Nanobody design against a response regulator receiver protein

The target is a response regulator receiver protein from Arcanobacterium haemolyticum.

Target sequence: MDTTKKILVYSDNSDVRESVKRAVGRKVGHTSTPIEWVEGATPDGTILKIREAEEACEPFDLLILDAETPKLGGIGLGKMVRDEINEEIPYIVLIARPQDEWLARVARPEAILNYPTDLPQLTTSVESLIG

Starting nanobody, numbered sequentially rather than by an antibody scheme: EVQLVESGGGLVQAGGSLGLSCSASGLTLGRGSTGWYRQAPGKQREFVARILLFGQTDYADTVKGRFTISRDNAKNTVYLQMNSLKPEDTAVYYCSSRGGRPGKYWGQGTLVTVSS

Predicted structure:
């Protein structure tokens, strides 16, 4: 079944969210599967969107989480989603500093990518994880 | 049909080594993370090691320096090399993987017994 994949990008920085959407595009890799993008700019707003998708029985297929988001970074959000909402949703954590990789591993993401250096790998990650 | 099959378990003396394998059919291990977990009798299942999409690895503190996880994408197999084994490593070892599909899949487990 060829259904739209729903991806949430979480960052308080609109340049990060736009860069992620631009790098990945409107389809999953080389497939005809379209992507529905949802943006999260704040911790509470993002959590609400994820919970609402669960309540609607239309969970997100992938989360892309910016670790540098103030108040609750992508590492903390990923851990919270896994532990409290839905352990089945895969996520990618974007880090700005290589030394933060050890901390990102605590969230048990599918991938840890350096932003913006690893943006080309993000498209590959999306296709691999949900394609 | 998705299957994860662990192998390589057995009886080994303390201080010895043992290599575990997790082979997959119906999903591609290189398309997601794969992890090893273990469960001793009467205890909760605990994290042991995982290898991420691009090969980064993470280990539980209790096995760090003694265990090594690796992946061979051509064979669709993930390995756990266990060195300097201790009696407290005795457990059923499970692999778990996503493989580019919704949800996580689990193997049936392989028993590792470490005698003193």
């Amino acid at each position: 079944m060829d259904t739209t994949k729903k991806i949430l990008v979480y960052s308080d920085n609109s340049d990060v969210r736009e860069s992620v959407k631009r790098a990945v595009g409107r389809k999953v890799g080389h497939t005809s599967t379209p992507i529905e993008w949802v943006e999260g700019a704040t911790p509470d707003g993002t959590i609400l969107k994820i919970r609402e998708a669960e309540e609607a029985c239309e969970p997100f297929d992938l989360l892309i989480l910016d670790a540098e988001t103030p108040k609750l970074g992508g590492i903390g959000l990923g851990k919270m989603v896994r532990d409290e909402i839905n352990e089945e949703i895969p996520y990618i954590v974007l880090i700005a500093r290589p030394q933060d990789e050890w901390l990102a591993r605590v969230a048990r993401p599918e991938a840890i990518l350096n932003y913006p250096t690893d943006l080309p790998q993000l498209t590959t990650s999306v296709e691999s994880l949900i394609g | 049909e998705v299957q994860l099959v662990e192998s390589g378990g057995g009886l080994v003396q303390a201080g010895g080594s043992l290599g575990l394998s997790c082979s997959a059919s119906g999903l591609t291990l290189g398309r997601g993370s794969t992890g090893w977990y273990r469960q001793a009798p009467g205890k909760q299942r605990e994290f042991v090691a995982r290898i991420l999409l691009f090969g980064q690895t993470d280990y539980a503190d209790t096995v760090k320096g003694r265990f090594t996880i690796s992946r061979d994408n051509a064979k669709n197999t993930v390995y756990l090399q266990m060195n300097s084994l201790k009696p407290e490593d005795t457990a059923v070892y499970y692999c778990s993987s996503r493989g580019g599909r919704p949800g996580k899949y689990w193997g049936q487990g392989t028993l590792v017994t470490v005698s003193s």

All structures and binding outcomes here are computed predictions, and none has been measured by experiment.

1. R98K changes the binder's CDR3, where Arg98 forms a salt bridge with target Glu110, hydrogen-bonds to the backbone of Glu88 and packs against Pro90. Per the model, R98K probably lowers affinity. The variant cannot be placed reliably on the target. Lysine keeps the charge, so arginine's reach and its several hydrogen-bond donors may be what matter. The starting design remains the template, the best design so far.

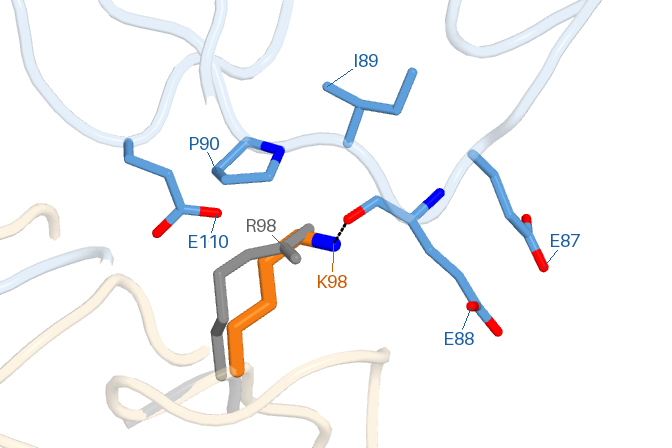
R98K near target Glu88, Pro90 and Glu110, with the old side chain gray, the new one orange and the target's residues blue. Only one of the repeated predictions is pictured each time, with dashes for its possible hydrogen bonds; the text goes by what most predictions agree on, which may be fewer bonds.

2. L53K/D58G alters CDR2. Leu53 lies against target Ala111, Ser125, Ser128 and Leu129, and its backbone bonds to that of Glu110, while Asp58 rests on target Arg105. At first pass, the modelled pair seems to hurt binding. No dependable pose emerges. Burying a charge at position 53 could be costly, but the effect of the glycine cannot be separated from it.

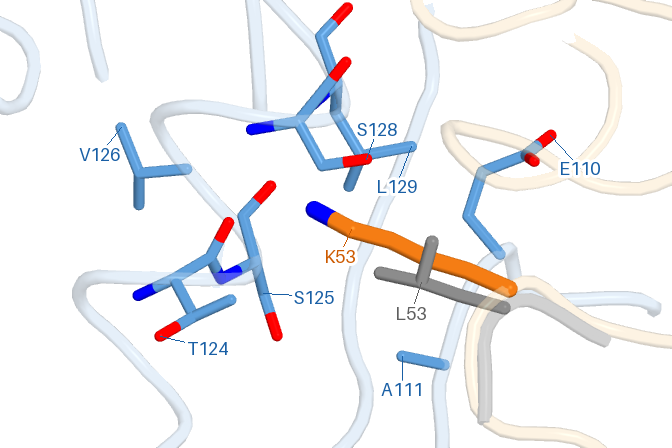
L53K, laid onto the template's pose, near target Ala111, Ser125, Ser128 and Leu129.

3. F54L replaces a CDR2 ring that packs against target Ala111, Leu113, Gln121 and Ser125. What F54L does, in the prediction, is boost binding. Leucine packs only against Leu113 in this structure, so the gain does not come from added contact. A smaller nonpolar side chain may fit more easily between the target's strand and helix. The variant becomes the template.

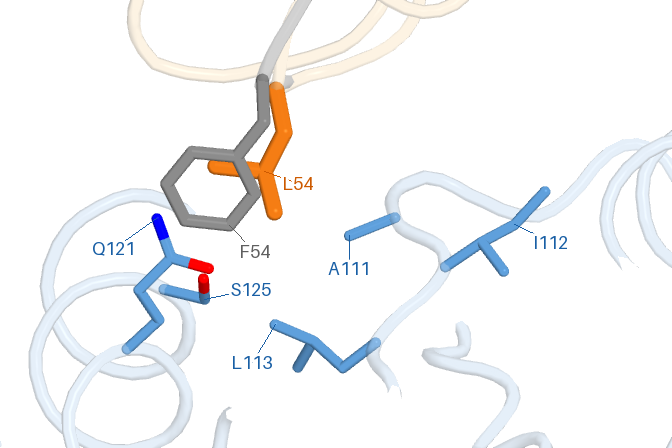
F54L beside target Ala111, Leu113, Gln121 and Ser125.

4. R101L/K104V removes two positive charges from CDR3. Arg101 only grazes target Leu129, and the backbone of Lys104 hydrogen-bonds to target Glu88. The bottom line is improved predicted binding. Leu101 has no lasting contact with the target and Val104 just brushes Glu88, so the contacts do not explain the gain, and neither change can be credited alone. Both enter the template.

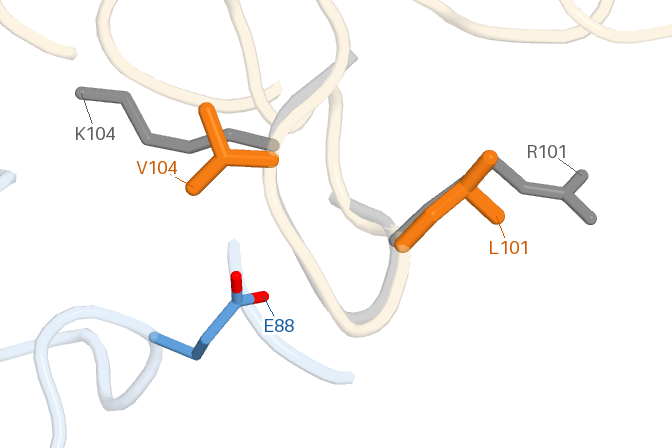
R101L/K104V, with target Glu88.

5. R98N puts a short, neutral amide in place of the arginine that spans target Glu88, Pro90 and Glu110. According to the model, R98N probably weakens binding. Asparagine hydrogen-bonds to Glu110, but the salt bridge and the other contacts disappear. Together with the lysine result, this suggests that the site needs both charge and arginine's shape. Arg98 stays.

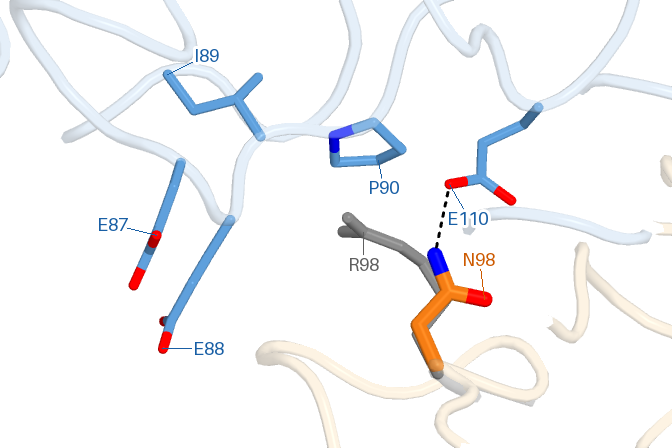
R98N among target Glu88, Pro90 and Glu110.

6. R31V moves to CDR1, where Arg31 hydrogen-bonds to the backbone of target Ser128 and Gly131, at the end of the last helix. On a quick reading of the prediction, R31V seems to hurt binding. Valine packs against Ser128 and makes neither bond. A helix end exposes carbonyl oxygens, which likely favor a positively charged donor. The template keeps Arg31.

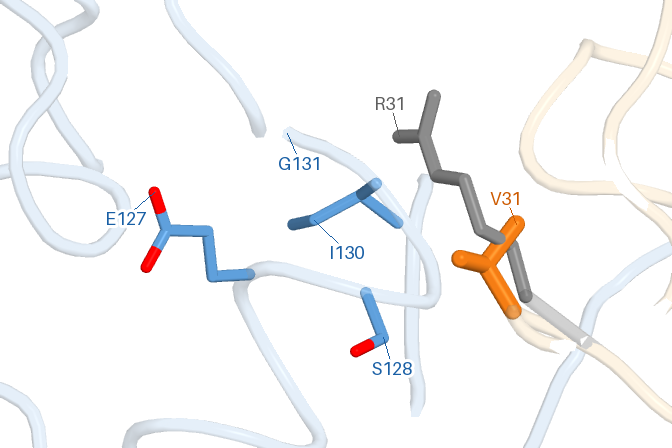
R31V near target Ser128 and Gly131.

7. T57S/R98D changes CDR2 and CDR3 together. The backbone of Thr57 hydrogen-bonds to target Arg105, and Arg98 pairs with target Glu110 while also touching Glu88 and Pro90. What the pair does is sharply reduce predicted binding. The model finds no convincing placement. Aspartate would bring a negative charge into an acidic patch, a plausible cause, although the serine may contribute too. Neither is kept.

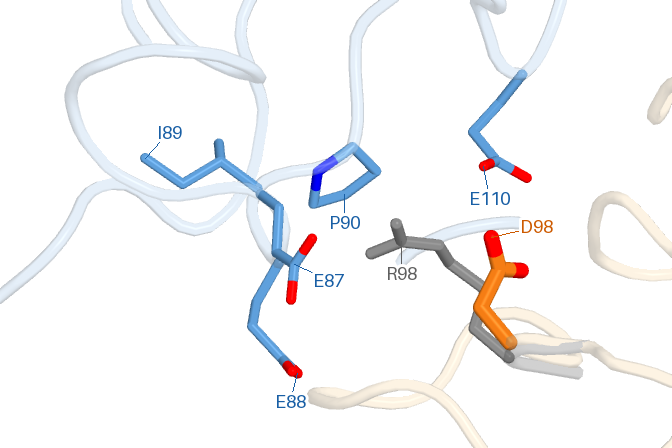
R98D, laid onto the template's pose, near target Glu87, Glu88, Pro90 and Glu110.

8. S33K lengthens a CDR1 residue that packs against target Glu110 and hydrogen-bonds to it through both backbone and side chain. The computed bottom line is poorer binding. Lysine keeps the backbone bond and packing and reaches the backbone of target Arg108, but binder Arg98 loses its salt bridge to Glu110 and its bond to Glu88. The longer side chain appears to disrupt its neighbor's interactions, and Ser33 stays.

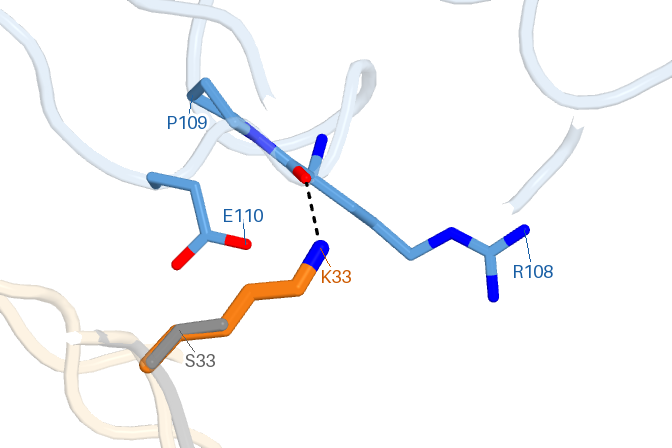
S33K beside target Arg108, Pro109 and Glu110.

9. D58V replaces the CDR2 aspartate that, in the current template, packs against target Arg105 and forms a salt bridge with it. Per the model, D58V probably boosts affinity. Valine keeps the packing without the charge pair. Exposed salt bridges often contribute little, and a branched nonpolar group may better suit the hydrocarbon stem of the arginine. Val58 joins the template.

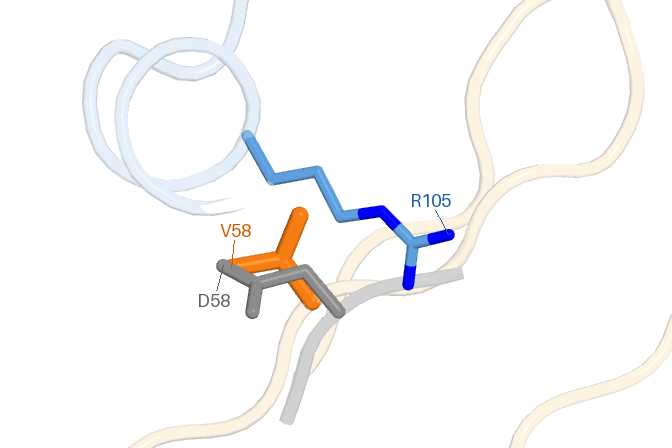
D58V against target Arg105.

10. L53Y/R98K changes the leucine seated among target Ala111, Ser125, Ser128 and Leu129, along with the arginine paired with target Glu110. At first pass, the prediction is that this hurts binding badly. The binding pose becomes uncertain. R98K was already unfavorable alone on an earlier template. Tyrosine may add crowding in the leucine's niche, but its share is not isolated. The template is unchanged.

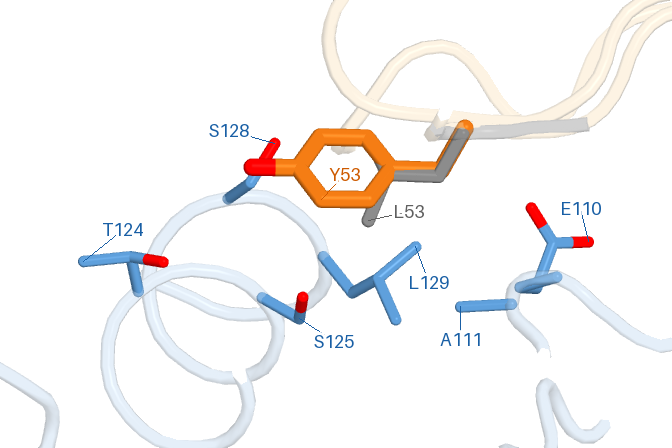
L53Y, laid onto the template's pose, near target Ala111, Ser125, Ser128 and Leu129.

11. R31W puts a large ring where the binder's arginine hydrogen-bonds to target Ser128 and Gly131. What R31W does, as modelled, is reduce binding. Like valine, tryptophan only packs against Ser128. With a small and a large hydrophobic residue faring alike, the missing hydrogen bonds are a likelier explanation than size. Arg31 is retained.

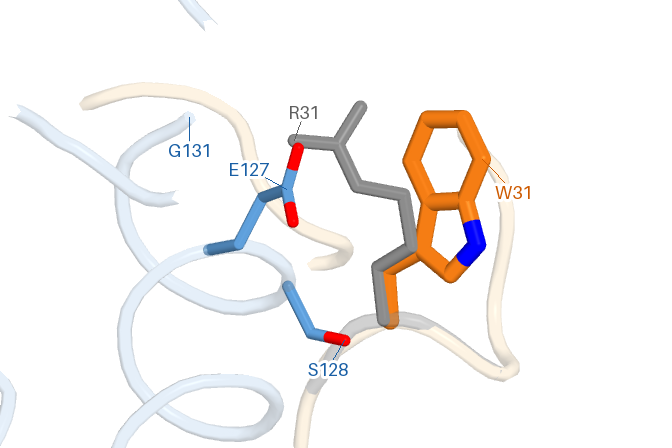
R31W near target Glu127, Ser128 and Gly131.

12. L54Y returns a ring to CDR2, where Leu54 now packs against target Ala111, Leu113 and Gln121. The bottom line is poorer predicted binding. Tyrosine keeps these contacts and adds packing and a hydrogen bond with Ser125. Elsewhere, binder Ser33 and Gln56 gain packing against target Glu110 and Glu101. More contact is evidently no guarantee: leucine outperforms both rings, perhaps because it fits with less strain, and it stays.

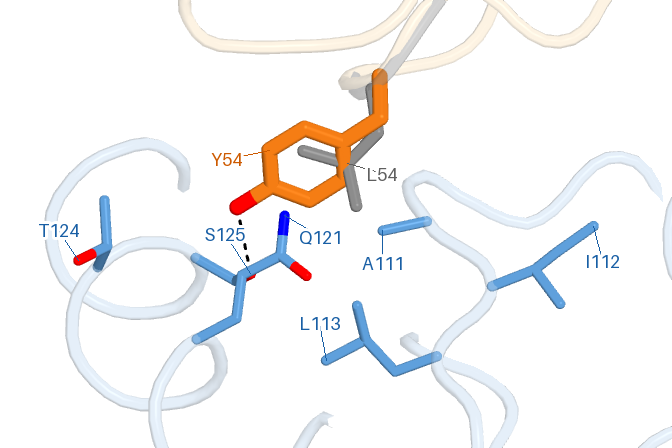
L54Y beside target Ala111, Leu113, Gln121 and Ser125.

13. S33R places arginine where the binder's small serine hydrogen-bonds to target Glu110. According to the model, S33R probably lowers affinity a great deal. No reliable complex is obtained. A positive charge beside a glutamate looks attractive, but lysine and arginine both do worse than serine, which suggests too little room next to binder Arg98. The change is dropped.

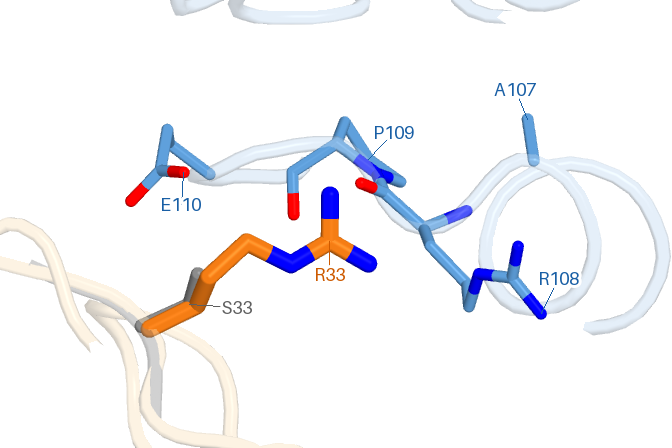
S33R, laid onto the template's pose, near target Arg108, Pro109 and Glu110.

14. G100R/G103V adds side chains at two CDR3 glycines. Gly100 lightly touches target Ser128, Leu129 and Gly131, and Gly103 skims target Glu88. A quick look at the prediction suggests that the pair hurts binding. Arg100 gains a hydrogen bond to the backbone of Gly131, and Val103 remains marginal at Glu88. These contacts do not account for the loss. The loop may need a glycine's flexibility, but the two changes cannot be told apart, and neither is kept.

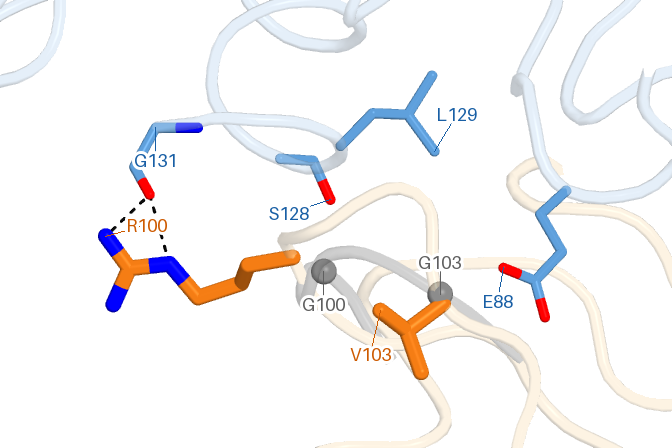
G100R/G103V, with target Glu88, Ser128, Leu129 and Gly131.

15. Q56M exchanges a polar CDR2 side chain that rests on target Arg105 for a nonpolar one of similar length. What Q56M does is reduce computed binding. Methionine packs more widely, against target Glu101, Arg105 and Ile112. Two of these are charged, so an amide that can hydrogen-bond may suit the surroundings better. Gln56 stays.

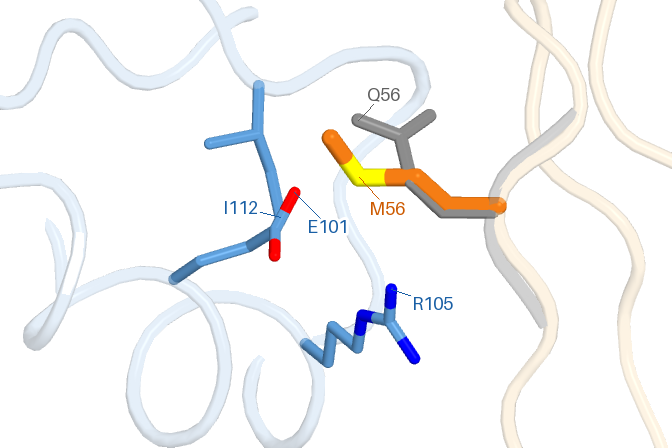
Q56M among target Glu101, Arg105 and Ile112.

16. G100Y changes just the CDR3 glycine that sits at the edge of target Ser128, Leu129 and Gly131. The bottom line is improved predicted binding. Tyr100 makes a backbone-to-backbone hydrogen bond with Leu129. Binder Leu52 and Val58 gain packing against target Arg108, Ser33 trades its backbone bond to Glu110 for packing, and Arg98 loses its bond to Glu88. Since the ring shows no direct contact, it may act by reshaping the loop. This variant becomes the template.

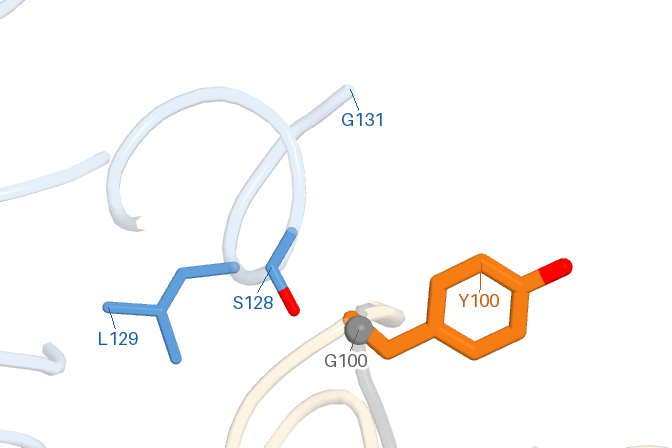
G100Y near target Ser128, Leu129 and Gly131.

17. T57N alters the CDR2 threonine whose backbone hydrogen-bonds to target Arg105. Per the model, T57N probably lowers affinity substantially. That bond survives and binder Ser33 regains its backbone bond to target Glu110, but Ser33 loses its packing there, and Leu52 and Val58 lose theirs against target Arg108. Threonine's branched side chain may help hold this part of the binder in shape, though the contacts hardly explain so large a drop. Thr57 stays.

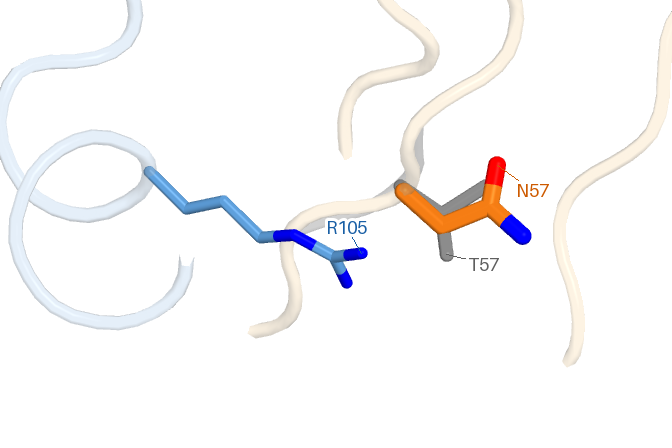
T57N beside target Arg105.

18. G103L puts leucine at the CDR3 glycine that just reaches target Glu88. At first pass, G103L seems to hurt predicted binding severely. Leu103 makes no stable contact with the target. Binder Ser33 and Arg98 recover bonds to target Glu110 and Glu88, and Leu101 meets Pro90, but Arg31, Ser33 and Leu52 lose packing against target Ser128, Glu110 and Arg108, respectively. Such scattered effects suggest that the loop needs glycine for its shape, which would also fit G100R/G103V. The change is dropped.

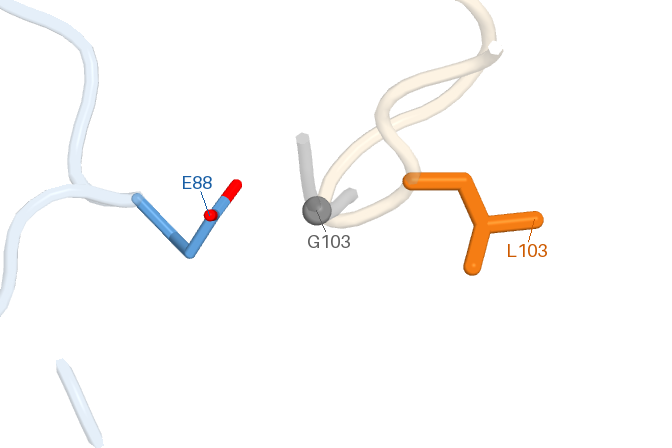
G103L near target Glu88.

The best design overall is variant 16, which carries F54L/D58V/G100Y/R101L/K104V. It is predicted to bind far better than the starting nanobody, and its interface is modelled with confidence.

Final sequence: EVQLVESGGGLVQAGGSLGLSCSASGLTLGRGSTGWYRQAPGKQREFVARILLLGQTVYADTVKGRFTISRDNAKNTVYLQMNSLKPEDTAVYYCSSRGYLPGVYWGQGTLVTVSS

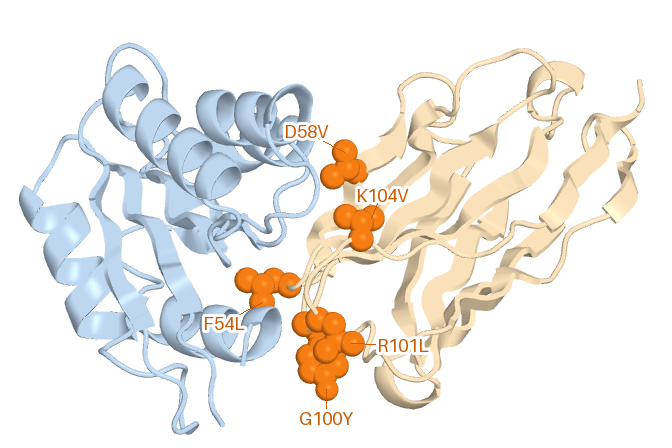
The final complex, with the target pale blue, the binder pale orange and the side chains that differ from the start as orange spheres.

For this target, the predictions favor two arginine anchors. Binder Arg31 bonds to the backbone of target Glu127, Ser128 and Gly131, and binder Arg98 pairs with target Glu110, even though it also lies near the like-charged Arg82. A small Ser33 appears to let the binder engage Glu110 twice without crowding.

In CDR2, the predictions favor aliphatic side chains of moderate size. Leu53 and Leu54 cover the surface around target Ala111, Leu113 and Leu129, although position 53 is only changed in combination. Val58 packs against target Arg105 and Arg108, with Phe47, Arg50 and Leu52 of the binder also meeting Arg108. Beside them, polar Gln56 bonds to target Glu101, and threonine is preferred at 57. In CDR3, the favored set is tyrosine at 100, glycine at 103, and Leu101 with Val104 as a pair.

The changes to avoid, by these predictions, are replacing either anchor arginine, long basic residues at 33, rings at 54, methionine at 56, asparagine at 57 and bulk at 103. Added contact alone is a poor guide, since several variants touch more of the target yet are predicted to bind less well.